# Reading a nanobody interface on TerB

An arginine on one helix of the target offers a binder both a positive charge and a long stem to pack against. What should surround it? The target is tellurite resistance protein TerB from Bacteroidota, possibly a single domain of it, and the binder is a nanobody. All structures here are model-generated, and effects on binding are predicted by scoring them, not measured.

Target sequence: MNQNYQLGLLHLVHLLIGADGIIDIRELEALCKITADEKISDEVLRFFEETKSNKSEREIYDSGLEHLQLCSDQEKLKIFALLYCLSEIDGRVHVKEIRLLLYSINSAGIGFNDVVNYAKMNPSALS

Starting nanobody: QVQLQESGGGLVQPGGSLRLSCAASGLTFDLLLLGWFRQAPGKEREFVAMIVWGSPLTDYADSVKGRFTISRDNGKNTVYLQMDSLKPEDTAVYYCAALVVLDPFEPSESDILSWGQGTQVTVSS

Numbering runs sequentially along each chain, without an antibody scheme. That arginine, target Arg99, faces CDR3, one of the nanobody's three binding loops. CDR1 lies by target Leu102 and Asn106, while CDR2 covers a largely hydrophobic patch. Each step makes substitutions in the baseline, the best nanobody so far.

## Step 1

What does p.Val52Ala do in CDR2?

Prediction: The variant is inferior by the score, so the baseline stays. Valine packs against target Ile98, Leu102 and Phe112, whereas alanine reaches only Leu102. In this setting, the smaller side chain probably leaves the hydrophobic patch less well covered.

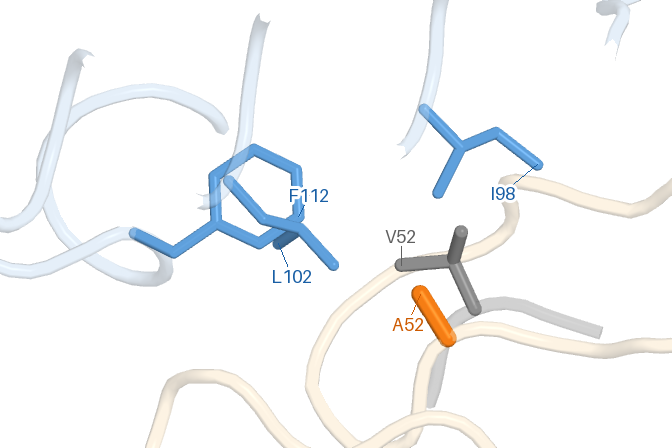
Position 52 in p.Val52Ala, with the old side chain gray, the new one orange, and target Ile98, Leu102 and Phe112 blue. Here and below, any dashes link polar atoms that lie close in one sampled model; only those that persist from model to model count as bonds in the text.

## Step 2

How does p.Leu31Asn in CDR1 fare alongside p.Thr58Ser in CDR2?

Prediction: The pair is predicted to strengthen binding and becomes the baseline. Asparagine keeps leucine's packing against target Leu102 and Asn106, and adds hydrogen bonds to Asn106 and the backbone of Ile110 and Phe112. Binder position 58 only grazes the target either way. An amide satisfying exposed polar groups is the likelier explanation, though neither substitution is tested alone.

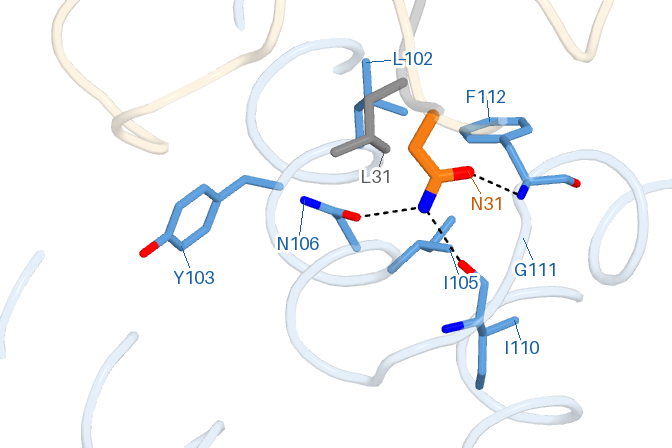
Substitution p.Leu31Asn beside target Leu102, Asn106, Ile110 and Phe112.

## Step 3

What follows from p.Val101Pro in CDR3?

Prediction: Proline is superior by the score and is carried forward. Valine touches target Arg99, Leu102 and Tyr103; proline retains only Arg99. Binder Asp30 gains packing and a backbone hydrogen bond at target Phe112, while binder Asn31 loses some bonds. These contacts offer no clear explanation, but proline's ring may steady the loop.

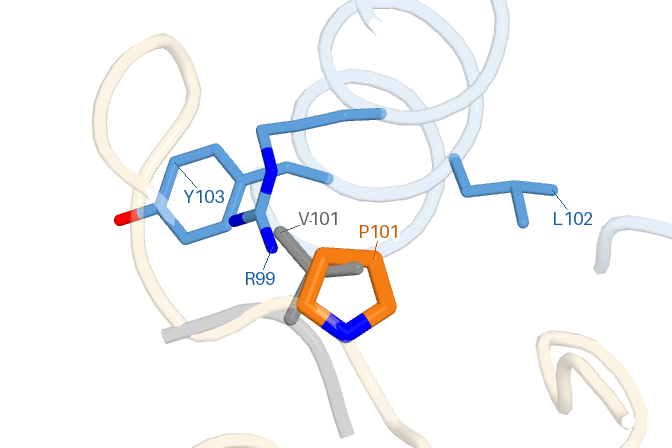
Substitution p.Val101Pro with target Arg99, Leu102 and Tyr103.

## Step 4

What happens with p.Asp30Leu, p.Met50Ile and p.Asp103Leu together?

Prediction: This design is far inferior by the score and is dropped. It cannot be placed reliably on the target. In the baseline, binder Asp30 hydrogen-bonds to the backbone of target Phe112 and Asn113, binder Met50 touches target Val95, and binder Asp103 forms a salt bridge with target Arg58. Leucine side chains cannot make such polar bonds, a plausible cause.

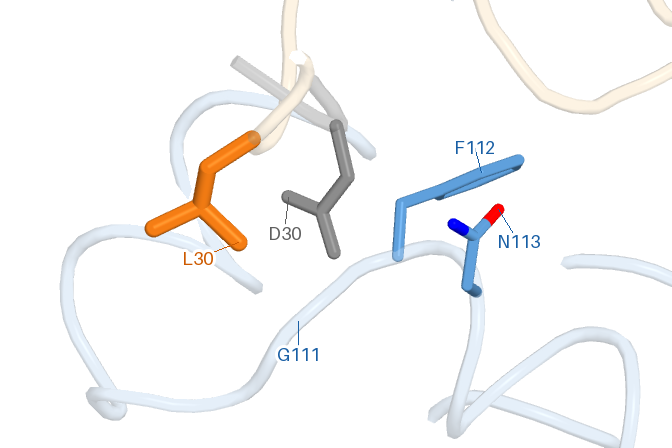
Substitution p.Asp30Leu near target Gly111, Phe112 and Asn113.

## Step 5

How does CDR1 respond to p.Asp30Ala with p.Asn31Leu?

Prediction: Binding is predicted to weaken, and the baseline stands. Alanine makes no lasting contact where aspartate bonded to the target backbone. Leucine keeps asparagine's contact with target Asn106 and adds Phe112, but that packing apparently cannot replace the polar interactions.

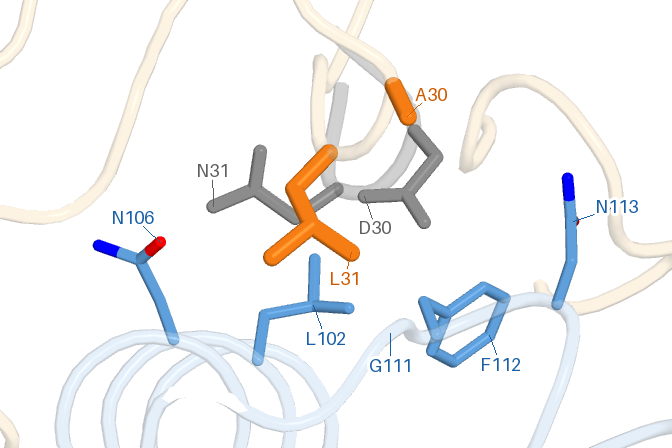
Substitutions p.Asp30Ala and p.Asn31Leu beside target Asn106, Phe112 and Asn113.

## Step 6

What comes of p.Leu33Tyr, p.Leu57Phe and p.Pro107Ala, one in each loop?

Prediction: The trio is inferior by the score and is set aside. Tyrosine meets target Leu102 just as leucine does. Phenylalanine keeps target Val93 and Ile98 but loses Tyr84, and binder position 107 remains peripheral. The aromatic rings reach no new partners and may fit less well.

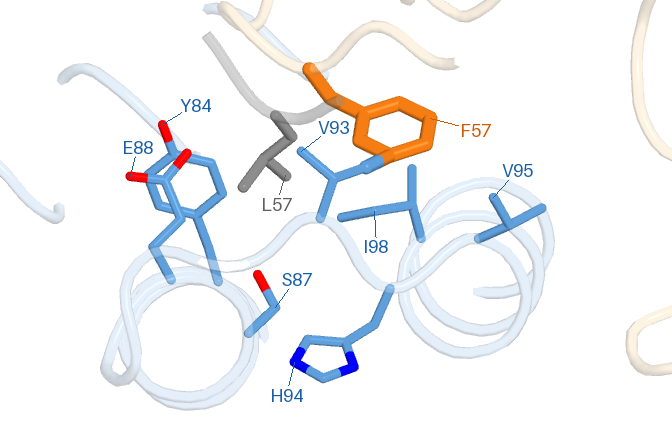
Substitution p.Leu57Phe among target Tyr84, Val93 and Ile98.

## Step 7

Where do p.Leu33Lys and p.Ser58Ile take the design?

Prediction: They are predicted to weaken binding greatly, so neither is kept. No dependable complex emerges. Lysine puts a charge where leucine rested against target Leu102, which could be costly, although isoleucine replacing the lightly engaged serine may contribute.

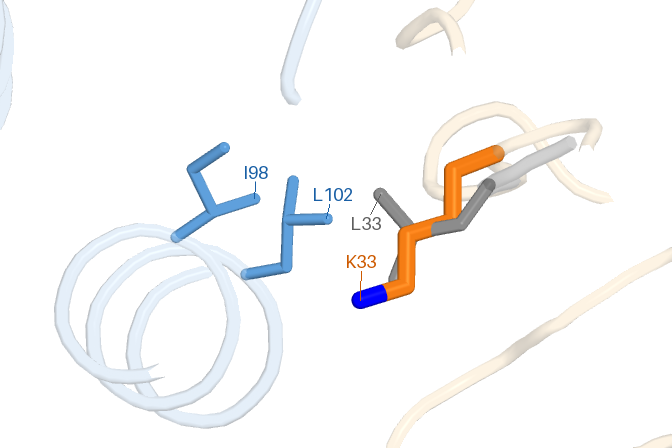
Substitution p.Leu33Lys facing target Ile98 and Leu102.

## Step 8

What is the effect of p.Gly54Ala, p.Leu102Lys and p.Asp111Glu?

Prediction: The score is essentially unchanged, and so is the baseline. Alanine packs against target Phe112, which glycine only brushes. Binder position 102 stays at the fringe, and glutamate preserves aspartate's salt bridge to target Arg99. These positions seem to allow some latitude.

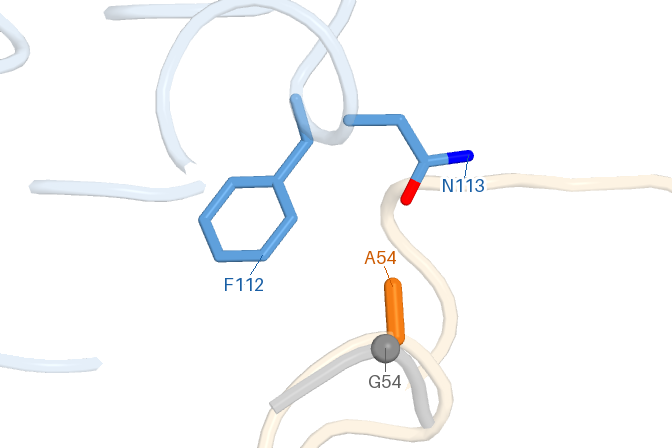
Substitution p.Gly54Ala next to target Phe112 and Asn113.

## Step 9

What does p.Asp103Gly do by itself in CDR3?

Prediction: Glycine is predicted to weaken binding, so aspartate stays. The binder's backbone hydrogen bond to target Arg99 survives, but the salt bridge to target Arg58 disappears. This lone substitution suggests that the charge pair matters, though glycine may also loosen the loop.

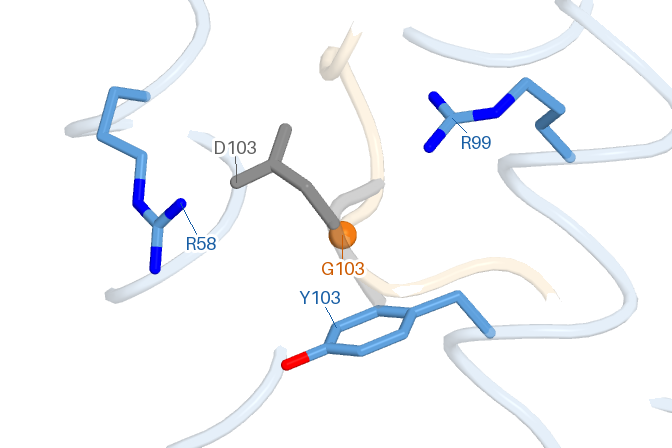
Substitution p.Asp103Gly with target Arg58, Arg99 and Tyr103.

## Step 10

How do p.Pro101Ile and p.Asp111Glu compare with the baseline?

Prediction: By the score they are inferior, and both are discarded. Isoleucine adds target Leu102 and Tyr103 to proline's contact with Arg99, while glutamate keeps the salt bridge. Extra contacts are evidently no guarantee. As with valine at binder position 101, the absence of proline's rigidity may matter more.

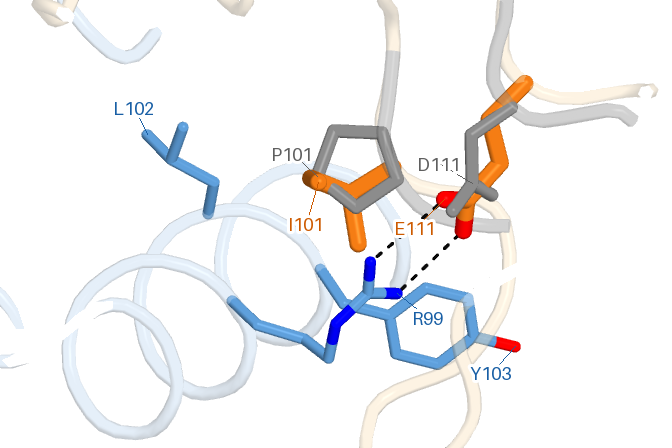
Substitutions p.Pro101Ile and p.Asp111Glu near target Arg99, Leu102 and Tyr103.

## Step 11

What happens when CDR3 takes p.Leu102Asp and p.Pro104Ser?

Prediction: A large loss of binding is predicted, and the baseline holds. The variant has no trustworthy placement. The replaced leucine hardly meets the target, but the proline nestles against target Tyr61 and Tyr103. Serine may sacrifice both packing and loop shape, although the new charge could also contribute.

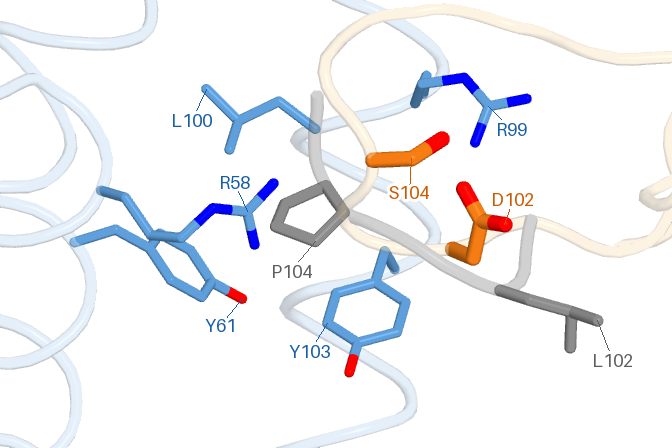
Substitutions p.Leu102Asp and p.Pro104Ser, overlaid on the earlier design's pose, with target Arg58, Tyr61, Arg99 and Tyr103.

## Step 12

How does the nanobody fare with p.Asn31Trp, p.Leu33Trp and p.Phe105Lys?

Prediction: It is far inferior by the score, and none is retained. Its position on the target is uncertain. Two tryptophans may crowd the surface around target Leu102 and Asn106, while lysine replaces a ring that lay against target Glu57, Arg58 and Tyr61. Their effects cannot be separated.

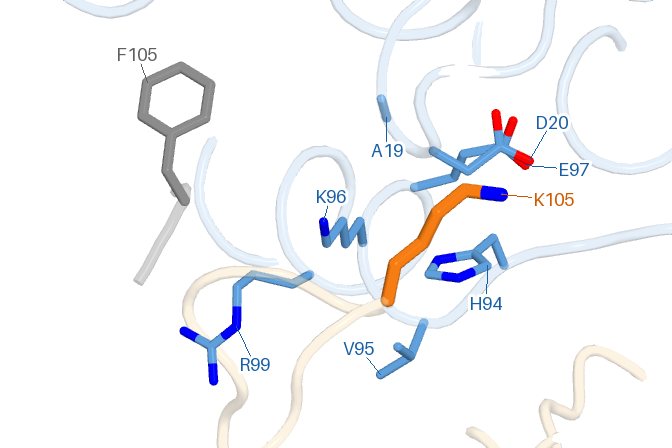
Substitution p.Phe105Lys, superimposed on the earlier design's pose, with target Asp20, Lys96, Glu97 and Arg99.

## Step 13

What does p.Asp103Trp do on its own?

Prediction: Tryptophan is predicted to weaken binding sharply, leaving the baseline in place. No convincing complex forms in the model. Like glycine, tryptophan cannot make the salt bridge to target Arg58; its bulk may explain the larger setback.

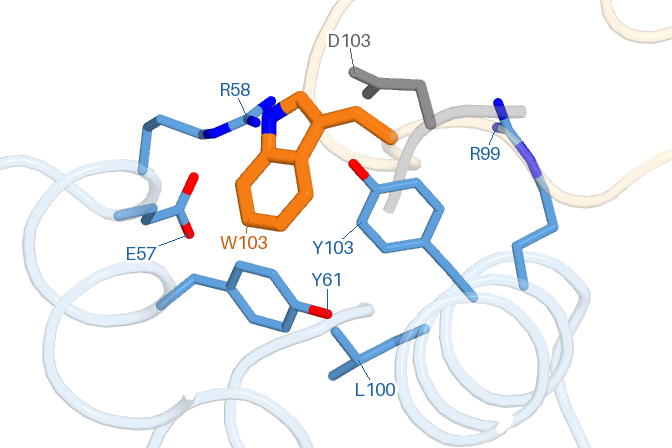
Substitution p.Asp103Trp amid target Arg58, Tyr61, Arg99 and Tyr103.

## Step 14

What results from p.Leu34Ile, p.Val52Ala and p.Leu102Gln?

Prediction: The combination is superior by the score and becomes the baseline. Binder position 34 stays clear of the target, and binder position 102 remains marginal. Alanine keeps target Phe112 but gives up valine's contact with target Leu102. Meanwhile, binder Asn31 regains packing on that leucine and hydrogen bonds to target Asn106, so the loops may settle better. No single substitution earns the credit, and step 1 suggests that alanine's effect depends on its surroundings.

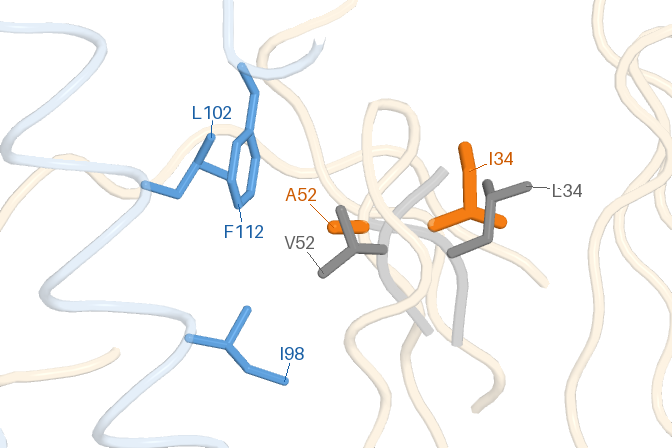
Substitutions p.Val52Ala and p.Leu34Ile with target Ile98, Leu102 and Phe112.

## Step 15

What do p.Pro104Gly and p.Phe105Val do to CDR3?

Prediction: Much weaker binding is predicted, so both are rejected. Glycine merely skims target Tyr61 and Tyr103, where proline packs. Valine keeps target Glu57, Arg58 and Tyr61 but loses phenylalanine's reach to Leu15. Binder Asn31 also sheds hydrogen bonds. A smaller, floppier loop tip probably anchors the nanobody less well.

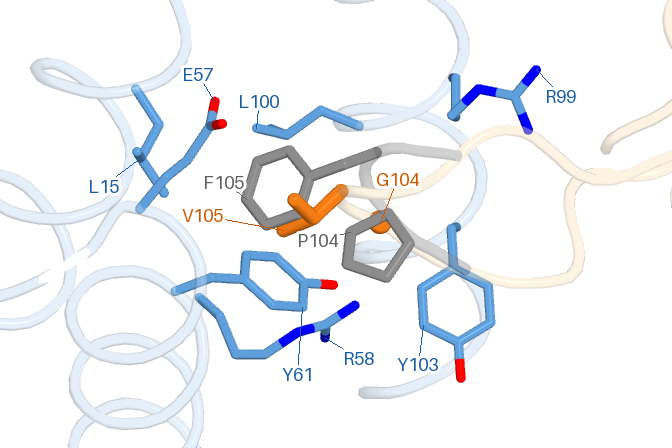
Substitutions p.Pro104Gly and p.Phe105Val against target Leu15, Arg58, Tyr61 and Tyr103.

## Step 16

How does CDR1 fare with p.Asp30Arg and p.Asn31Thr?

Prediction: The pair is inferior by the score and is not adopted. Arginine loses aspartate's hydrogen bond to target Asn113 and only brushes Asn106. Threonine packs against target Leu102 and Phe112 but makes none of asparagine's hydrogen bonds. Polarity alone seems insufficient without the matching length and geometry.

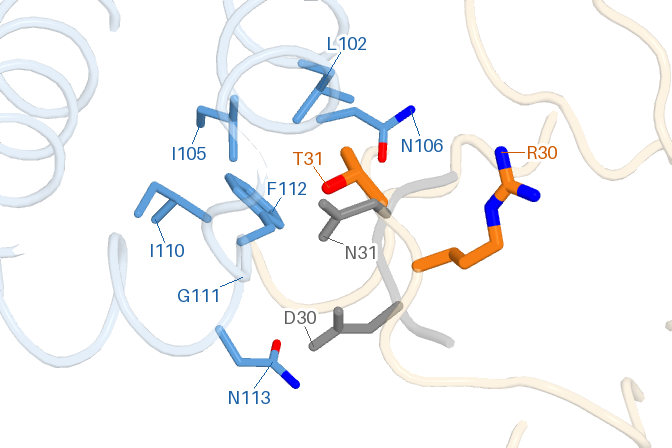
Substitutions p.Asp30Arg and p.Asn31Thr beside target Asn106, Ile110, Phe112 and Asn113.

## What this target asks of a binder

The best design comes from step 14 and carries p.Leu31Asn, p.Leu34Ile, p.Val52Ala, p.Thr58Ser, p.Val101Pro and p.Leu102Gln. It is far superior to the start by the score, with a confidently modelled interface.

Final nanobody: QVQLQESGGGLVQPGGSLRLSCAASGLTFDNLLIGWFRQAPGKEREFVAMIAWGSPLSDYADSVKGRFTISRDNGKNTVYLQMDSLKPEDTAVYYCAALVPQDPFEPSESDILSWGQGTQVTVSS

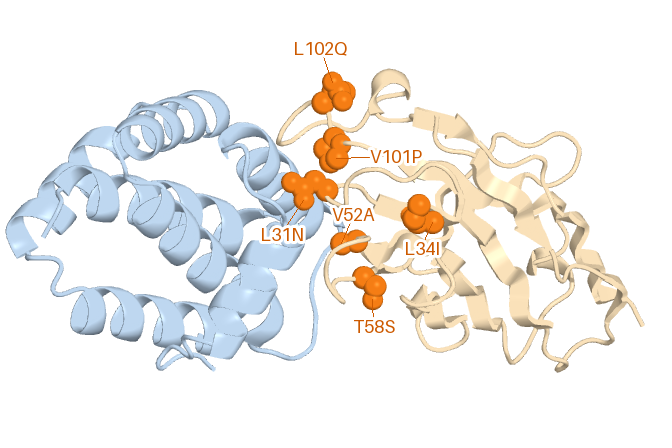
The final complex, with the target pale blue, the binder pale orange, and side chains that differ from the start shown as orange spheres.

In CDR3, the predictions favor proline at 101, aspartate at 103 facing target Arg58, and an acidic residue at 111 facing target Arg99. Binder Pro104 and Phe105 appear to anchor the loop by target Tyr61, though neither is tested alone.

In CDR1, they favor Asp30 and Asn31 for hydrogen bonds around target Asn106 to Asn113, with Leu33 against target Leu102. In CDR2, the favored design packs Met50 and Leu57 against the hydrophobic patch, while Asp59 bonds to the backbone of target Val95.

The predictions argue against removing the acid at binder position 103, especially for a bulky residue. More tentatively, because those substitutions come in groups, they discourage charge or large rings at 33, shrinking 104 and 105, and giving up the hydrogen bonds at 30 and 31.